# Side-chain swaps in an antibody Fv against a BON domain-containing protein

The target was a BON domain-containing protein from Planctomycetota.

Target sequence: MDLRIQDRASKQIAECVERLVRSRTGGRIRNLKVEVTNREIILSGRTTTYYDKQLATHAALAALEDFSLTNEIEVC

Starting Fv, with the heavy chain (HC) and light chain (LC) each numbered sequentially: VH: EVQLVESGAEVKKPGSSVKVSCKASGGTYPIHTISWVRQAPGQGLEWMGRILVELDYARYAQKFQGRVTITADESTSTAYMELSSLRSEDTAVYYCARTIVTEEGGIRQYWGQGTTVTVSS VL: QSALTQPASVSGSLGQSVTISCTGTSSNIGGLNLVSWYQQHPGKAPNLMIYDTDKQPGVSNRFSGSKSGNTASLTISGLQAEDEADYYCSSLDRSNEWVFGGGTKLTVL

Computed backbone of the complex, before any changes:
């Protein structure tokens, strides 16, 4: 496997998921970051409601049905 | 319009293998999966597995683990499903389905017309 | 037996509404698990109608999906003859496997 191709695909996927999460949460998650590594999605950022944290999880899973998801978004 | 073309019908003997192809057309998408679903005569739908084409990452239903292999060849836009150790109960129509995420965030899914596989002695 | 329970059949008269249920558990229908609905006419491939909350292009606004607890529902209002088909629910369970319900045959009277 060419590591450059794998890394490029992972970055493109992460960017797509970030757009979906931002759109569905109305931009209410500050410092949103999406990482795609080793068939895992990691979400991070800050928001004020558990509803927005749950929406972020829902959006990511709808886009990447194959992946394990870790939602590290802080509710504060 | 038609986005997926599956290979032709197959008649197989028990104990053999079958490899069904699914040629996808369309644009480039950052998230693109091909799923395989089968339907035995008079029965419901049964998910077999899927491949995330961009990462060459396949998952299989536990029922088929060890007998099914799903692959994709991006250069020809073709996915494959190979089922080994065929039995009469594997007689079914085998569908491929392509799922994409649009730039607007919509989920779209397109189905092939199905490949009939008959396993008989 | 299917992990998702659907009635084997439902019927309704032209112009009426019907609801098709799909019952599972918290591991496959409840919470954030994705639920989808498919329509299949005889001899045809399944057709995705609703993916989670995303109704597919060309699907009539007479079709709507909802979920409460461990039960998902597909409601078809203003029944038409062409709605007569098999309907399947499907979910992405906690193990990231798609599972299908056993299917519901809708008869339009």
């Amino acid at each position: 496997m060419d590591l450059r191709i794998q890394d490029r695909a992972s970055k493109q996927i992460a960017e797509c998921v970030e757009r979906l999460v931002r759109s569905r949460t109305g931009g209410r998650i500050r410092n949103l970051k999406v990482e795609v590594t080793n068939r895992e999605i990691i979400l991070s950022g800050r928001t004020t409601t558990y509803y927005d944290k749950q929406l972020a999880t829902h959006a990511a899973l709808a886009a990447l049905e194959d992946f394990s998801l870790t939602n590290e978004i802080e509710v504060c | 319009e038609v986005q997926l073309v599956e290979s032709g019908a197959e008649v197989k003997k028990p104990g053999s293998s079958v490899k069904v192809s699914c040629k996808a057309s369309g644009g480039t998408y950052p998230i693109h999966t091909i799923s395989w679903v089968r339907q035995a005569p008079g029965q419901g739908l049964e998910w077999m597995g899927r491949i995330l084409v961009e990462l060459d990452y396949a998952r299989y239903a536990q029922k088929f683990q060890g007998r099914v292999t799903i692959t994709a060849d991006e250069s020809t836009s073709t996915a494959y499903m190979e089922l080994s150790s065929l039995r009469s109960e594997d007689t079914a129509v085998y569908y491929c389905a392509r799922t994409i995420v649009t730039e607007e965030g919509g989920i779209r899914q397109y189905w092939g017309q199905g490949t009939t596989v008959t396993v008989s002695s | 037996q299917s992990a998702l329970t659907q009635p084997a059949s439902v019927s309704g008269s032209l112009g009426q509404s019907v609801t098709i249920s799909c019952t599972g558990t918290s591991s496959n229908i409840g919470g954030l698990n994705l639920v989808s609905w498919y329509q299949q006419h005889p001899g045809k491939a399944p057709n995705l109608m609703i993916y989670d909350t995303d109704k597919q292009p060309g699907v009539s606004n007479r079709f709507s999906g909802s979920k409460s607890g461990n039960t998902a529902s597909l409601t078809i209002s203003g029944l038409q003859a062409e709605d007569e088909a098999d309907y399947y629910c499907s979910s992405l369970d906690r193990s990231n496997e798609w599972v299908f319900g056993g299917g519901t045959k809708l008869t339009v009277l």

Every structure and binding outcome described here was predicted by computation, and none was measured.

## LC CDR2 and the adjoining framework

Taken alone, histidine in place of LC Asp52 was predicted to bind the target less tightly than the starting design, the first incumbent. The aspartate had packed against target His58 and hydrogen-bonded to it, whereas the mutant could not be placed reliably on the target. A carboxylate plausibly suited His58 better than a second imidazole did, and the aspartate stayed.

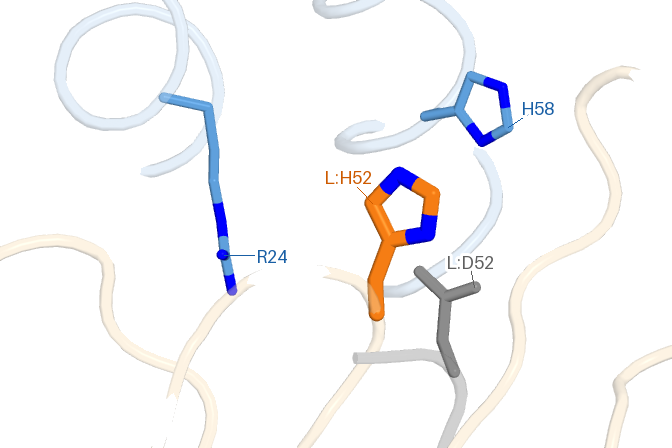
Histidine in place of LC Asp52 near target Arg24 and His58, with the old side chain gray, the new one orange and target residues blue. Throughout, dashed lines are the polar contacts of just the one model drawn; only those that persist from model to model count as bonds in the text.

Relative to the incumbent, glycine in place of LC Tyr51 was expected to bind worse. This framework tyrosine had rested on target Ala62 and hydrogen-bonded to its backbone. The mutant gave no dependable model of the complex, so the cost of losing the ring and hydroxyl could only be inferred. Tyrosine was retained.

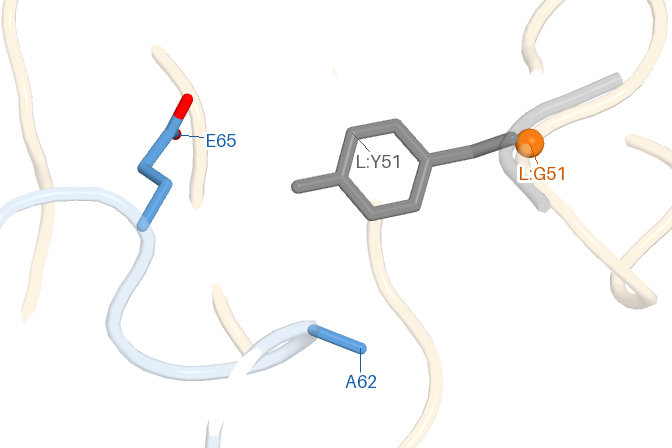
Glycine in place of LC Tyr51, laid onto the earlier design's pose, with target Ala62 and Glu65.

## HC CDR3, HC CDR2 and LC CDR3

Introduced into the binder, aspartate in place of HC Gly105 improved the predicted affinity. The glycine had only grazed target Leu20 and Arg24, and the aspartate made no lasting contact. Nearby, however, HC Glu103 gained a salt bridge to target Arg19, and HC Ile107 settled against target Ala62. The swap may have worked indirectly, by restraining a flexible loop. This mutant became the incumbent.

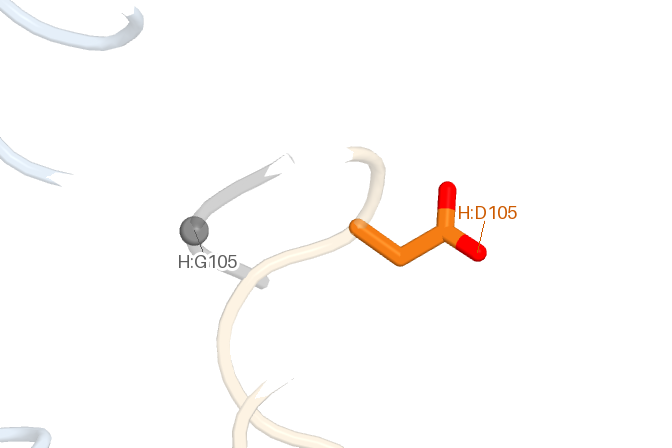
Aspartate in place of HC Gly105, with the old binder laid onto the new pose and no target residue near enough to draw.

Computed affinity with isoleucine in place of HC Tyr57 turned out essentially unchanged. The tyrosine had lain across target Arg39, Asp66 and Phe67, while isoleucine reached only Phe67. The ring's wider coverage apparently added little, and the incumbent stood.

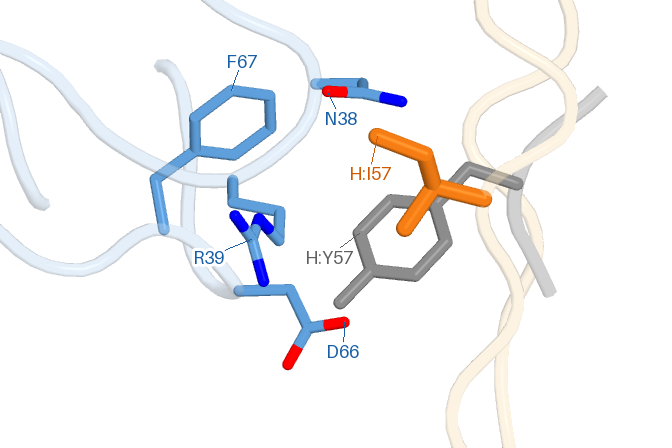
Isoleucine in place of HC Tyr57, with target Asn38, Arg39, Asp66 and Phe67.

Arginine in place of LC Asn96 was predicted to be beneficial for binding. The asparagine had scarcely reached target Glu65 and Asp66. Arginine packed against target Leu61 and Glu65 and hydrogen-bonded to the backbone of Leu61, Leu64, Glu65 and Phe67. A helix gives way to a loop here, and the exposed carbonyls typical of helix ends probably suited a long, cationic donor. HC Arg50 also gained a bond to the target Glu65 backbone and HC Leu55 met target Gln6 and Ala9, although HC Arg59 lost its packing against target Asp66. The swap was carried forward.

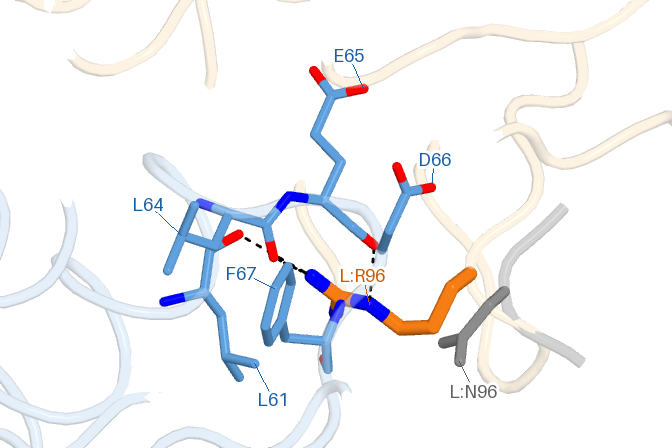
Arginine in place of LC Asn96, with target Leu61 and the stretch from Leu64 to Phe67.

On its own, glycine in place of HC Asp105, a reversion, was expected to bind less tightly than the incumbent. In the incumbent's model the aspartate now lay against target Leu20 and Ser23, whereas glycine offered a backbone hydrogen bond to target Arg24. HC Arg59 lost its salt bridge to target Asp66, and LC Arg96 its bond to target Phe67. A looser loop was again a plausible cause, and aspartate was kept.

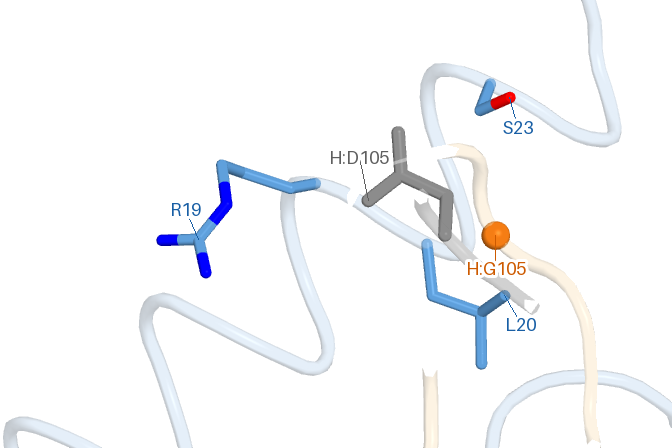
Glycine in place of HC Asp105, with target Arg19, Leu20 and Ser23.

## HC CDR1 and the helix around target Cys16

Compared with the incumbent, phenylalanine in place of HC Ile31 was modelled as binding worse. Both side chains packed against target Ile13, Cys16 and Leu64, and HC Asp105 even gained hydrogen bonds to target Ser23 and Arg24, so the contacts did not explain the decline. The bulkier ring may have fitted this hydrophobic patch less closely. Isoleucine remained.

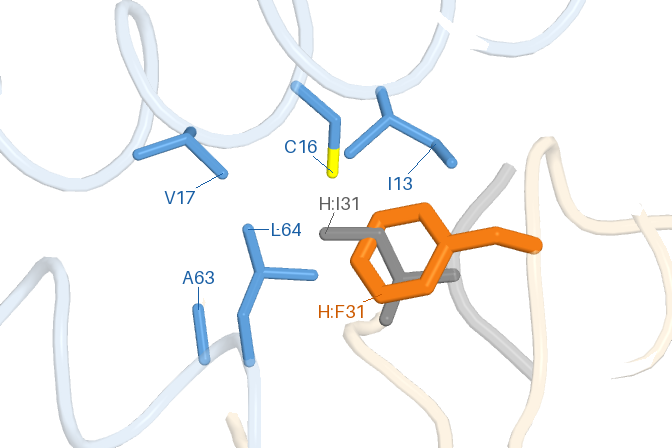
Phenylalanine in place of HC Ile31, with target Ile13, Cys16, Val17, Ala63 and Leu64.

Once introduced, isoleucine in place of HC Pro30 severely compromised the predicted affinity. Proline had rested on target Cys16, and isoleucine touched both Cys16 and Gln12, while HC Leu55 gained contact with target Phe67 and HC Tyr57 a hydrogen bond to target Arg39. These gains gave no account of so large a loss. Proline, which was retained, may have held CDR1 in shape through its constrained backbone.

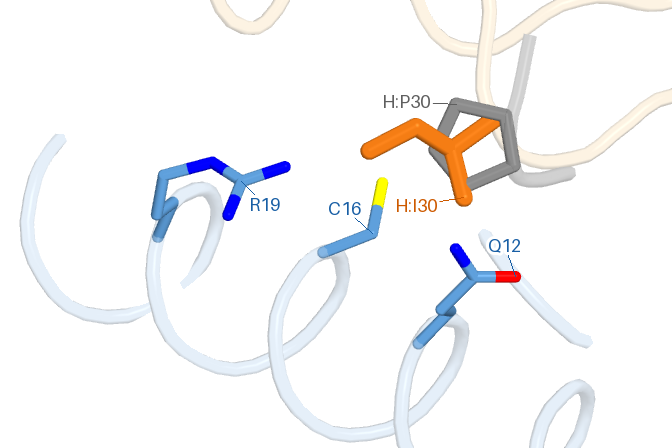
Isoleucine in place of HC Pro30, with target Gln12, Cys16 and Arg19.

## The target's acidic loop and N-terminal helix

Modelled affinity with phenylalanine in place of LC Arg96 turned out lower. The ring packed against target Asp66 but could not reproduce arginine's hydrogen bonds to the target backbone, and HC Arg50 lost its bond to the Glu65 backbone as well. New packing by HC Arg59 and LC Leu34 evidently did not compensate. The position seemed to need hydrogen-bond donors more than bulk, and arginine stayed.

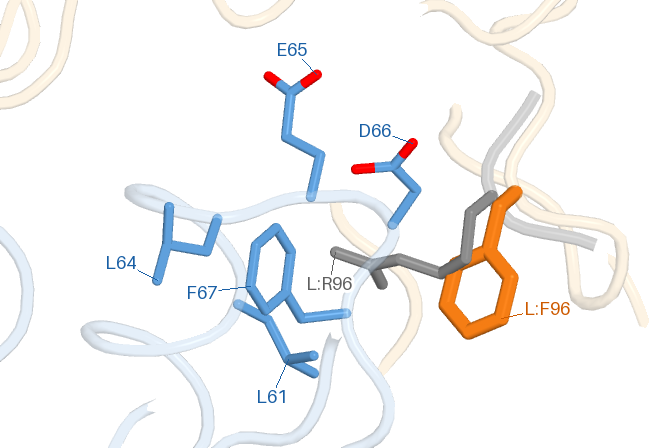
Phenylalanine in place of LC Arg96, with target Leu61, Leu64, Glu65, Asp66 and Phe67.

Glutamine in place of HC Asp105 was predicted to be neutral for binding. It did not maintain aspartate's contacts with target Leu20 and Ser23, and HC Leu55 slipped off target Ala9. Neither those contacts nor the negative charge therefore appeared essential, consistent with a side chain here serving mainly to steady the loop. The incumbent was unchanged.

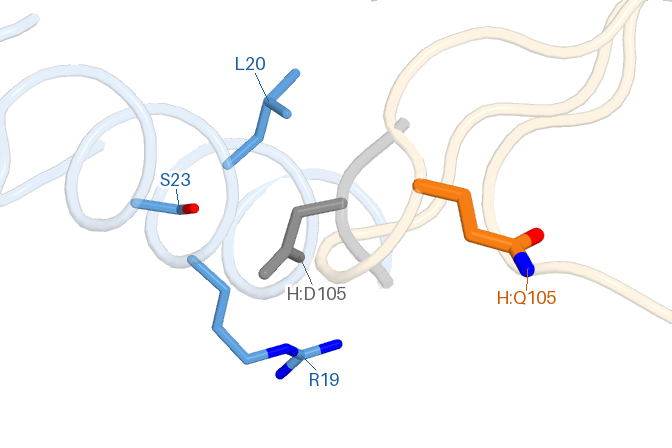
Glutamine in place of HC Asp105, with target Arg19, Leu20 and Ser23.

The next mutant combined isoleucine in place of HC Glu54, isoleucine in place of HC Tyr57, glycine in place of HC Asp105 and glycine in place of LC Asn33. Taken together, these were expected to give tighter binding than the incumbent. HC Glu54 had only skimmed target Met1, Ala9 and Ile13, whereas isoleucine packed against Ala9 and Ile13, matching a nonpolar helix face. HC Ile57 kept the tyrosine's contact with target Arg39 and added Asp66. HC Gly105 traded side-chain packing for a backbone hydrogen bond to target Ser23, and LC Gly33 brushed target His58, where asparagine had made no stable contact.

Elsewhere, HC Leu55 took over from HC Leu52 against target Phe67, and HC Val101 reached target Leu20. HC Ile54 was a plausible contributor, since the swaps at HC 57 and 105 had been neutral and harmful, respectively, when tried singly. It was never isolated, however, so the credit belonged to the set. All four swaps entered the incumbent.

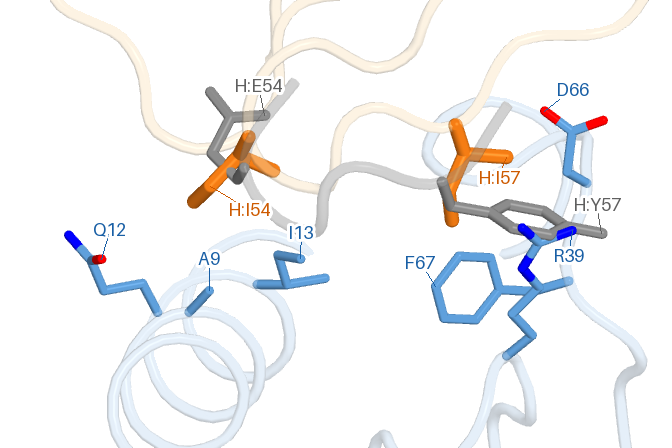
Isoleucines in place of HC Tyr57 and HC Glu54, with target Ala9, Gln12, Ile13, Arg39, Asp66 and Phe67.

## The LC loops

Relative to this incumbent, tyrosine in place of LC Leu34 was predicted to bind about the same. Leucine had touched target Ala62, and tyrosine extended that packing to His58 and Leu61 while hydrogen-bonding to the His58 backbone. Yet HC Ile31 lost contact with target Ala63 and Leu64, and HC Arg50 lost a salt bridge to target Glu65. Gains and losses may have cancelled, and the swap was not adopted.

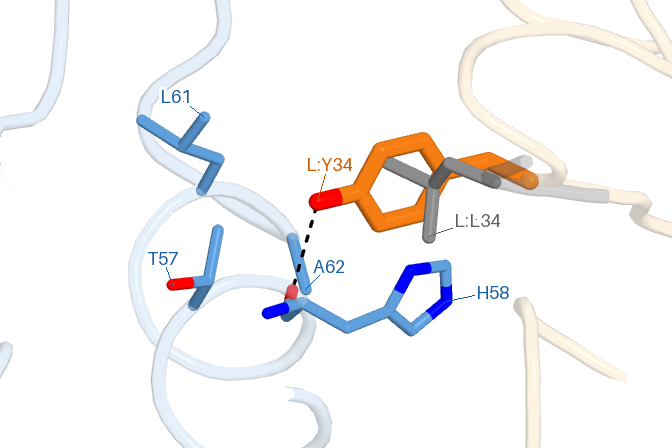
Tyrosine in place of LC Leu34, with target Thr57, His58, Leu61 and Ala62.

Introducing asparagine in place of LC Thr53 conserved the computed affinity. Threonine had hydrogen-bonded to target Arg24, while asparagine made only glancing contact with the target's Arg24 and Tyr51. That bond thus seemed dispensable, though threonine was kept.

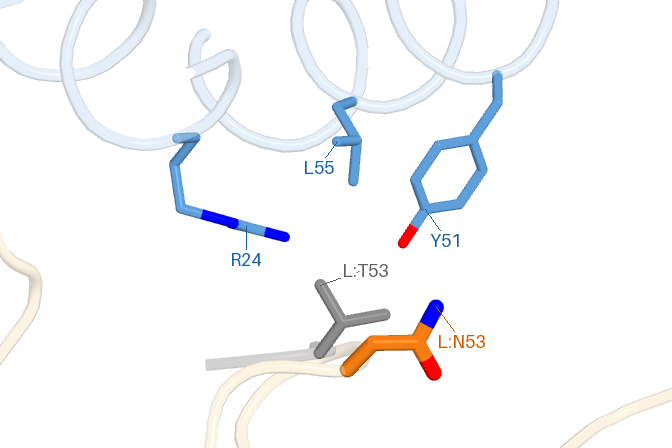
Asparagine in place of LC Thr53, with target Arg24, Tyr51 and Leu55.

With leucine in place of HC Gly106, aspartate in place of LC Thr53, threonine in place of LC Arg94 and lysine in place of LC Arg96, predicted affinity turned out much the same. HC Leu106, like the glycine, merely grazed target Leu20, and it also brushed Ser23. LC Asp53 hydrogen-bonded to target Tyr51 instead of Arg24, and neither residue at LC 94 engaged the target. LC Lys96 preserved arginine's bonds to the backbone of target Glu65 and Phe67, suggesting that either cationic donor could serve, although offsetting effects could not be excluded. None of these swaps was carried forward.

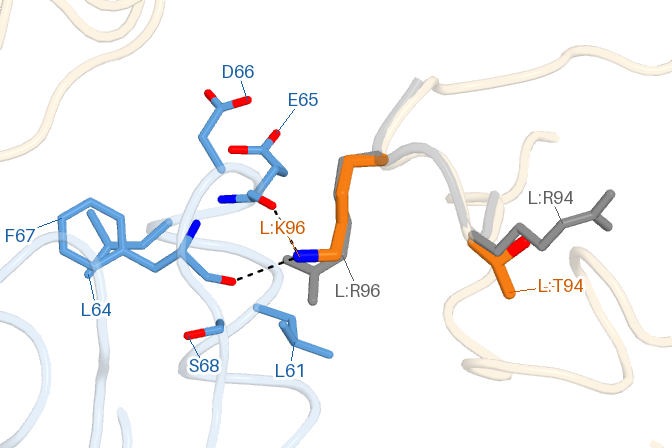
Lysine in place of LC Arg96 and threonine in place of LC Arg94, with target Leu61 and the stretch from Leu64 to Ser68.

## HC CDR1 and CDR3

Aspartate in place of HC His32 was expected to benefit binding relative to the incumbent. Neither residue made a persistent contact with the target. On the other chain, LC Asp52 gained packing against target Arg24 and LC Trp98 lost packing against target Glu65, which left the improvement largely unexplained. An effect on loop shape or local charge was possible. The mutant became the incumbent.

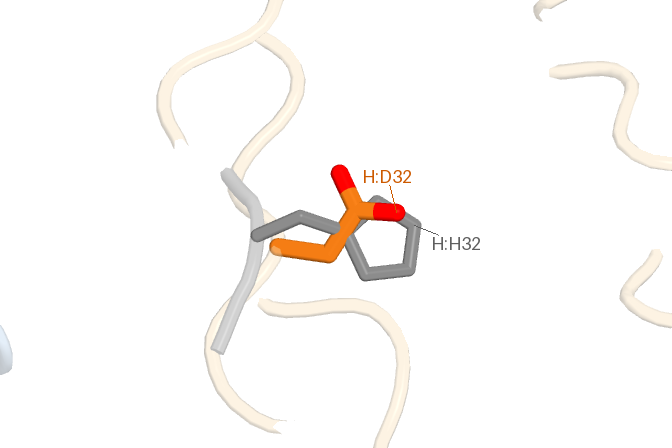
Aspartate in place of HC His32, with no target residue near enough to draw.

Taken alone, arginine in place of HC Glu104 was predicted to bind about as tightly as the incumbent. Both residues only skimmed target Ser23, and LC Asp52 lost its packing against target Arg24. Tolerance of a charge reversal suggested a side chain facing mostly solvent. Glutamate was retained.

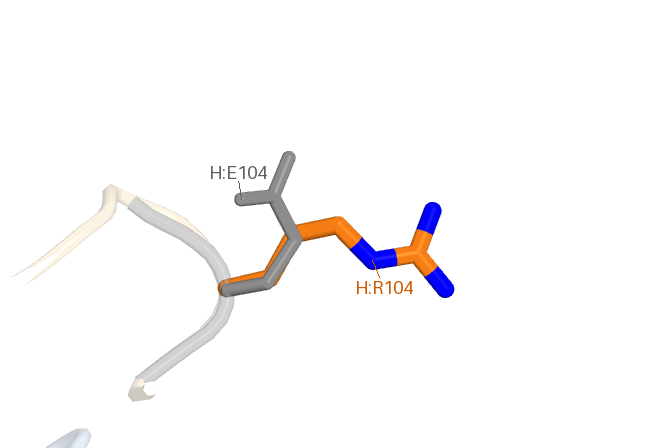
Arginine in place of HC Glu104, with no target residue near enough to draw.

## The interface as a whole

The best design carried HC Asp32, Ile54 and Ile57 together with LC Gly33 and Arg96, while HC 105 had returned to its original glycine. It was predicted to bind far better than the starting design, and its interface was modelled with confidence.

Its sequence was: VH: EVQLVESGAEVKKPGSSVKVSCKASGGTYPIDTISWVRQAPGQGLEWMGRILVILDIARYAQKFQGRVTITADESTSTAYMELSSLRSEDTAVYYCARTIVTEEGGIRQYWGQGTTVTVSS VL: QSALTQPASVSGSLGQSVTISCTGTSSNIGGLGLVSWYQQHPGKAPNLMIYDTDKQPGVSNRFSGSKSGNTASLTISGLQAEDEADYYCSSLDRSREWVFGGGTKLTVL

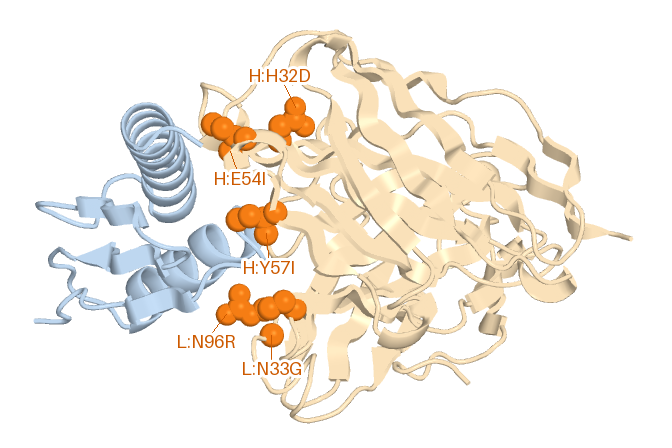
The whole final complex, with the target pale blue, the binder pale orange and side chains that differ from the start as orange spheres.

The predictions favored aliphatic side chains against the target's nonpolar surface at Ala9, Ile13, Cys16, Leu64 and Phe67, supplied by HC Pro30, Ile31, Ile54, Leu55 and Val101, with HC Ile107 covering target Leu20 and Ala62. At the acidic loop they favored long, cationic donors: HC Arg50 and Arg59 for the carboxylates of target Glu65 and Asp66, and arginine, or possibly lysine, at LC 96 for the backbone. Around target His58 and Ala62, they favored keeping the carboxylate of LC Asp52 and the hydrogen-bonding aromatic side chain of LC Tyr51.

They argued most strongly against isoleucine at HC 30, and also against phenylalanine at HC 31 or LC 96, glycine at LC 51 and histidine at LC 52. Glycine at HC 105 was disfavored as a lone swap, though accommodated in combination. HC 57, HC 104, LC 34 and LC 53 tolerated the alternatives tried, and additional contacts did not by themselves signal tighter predicted binding.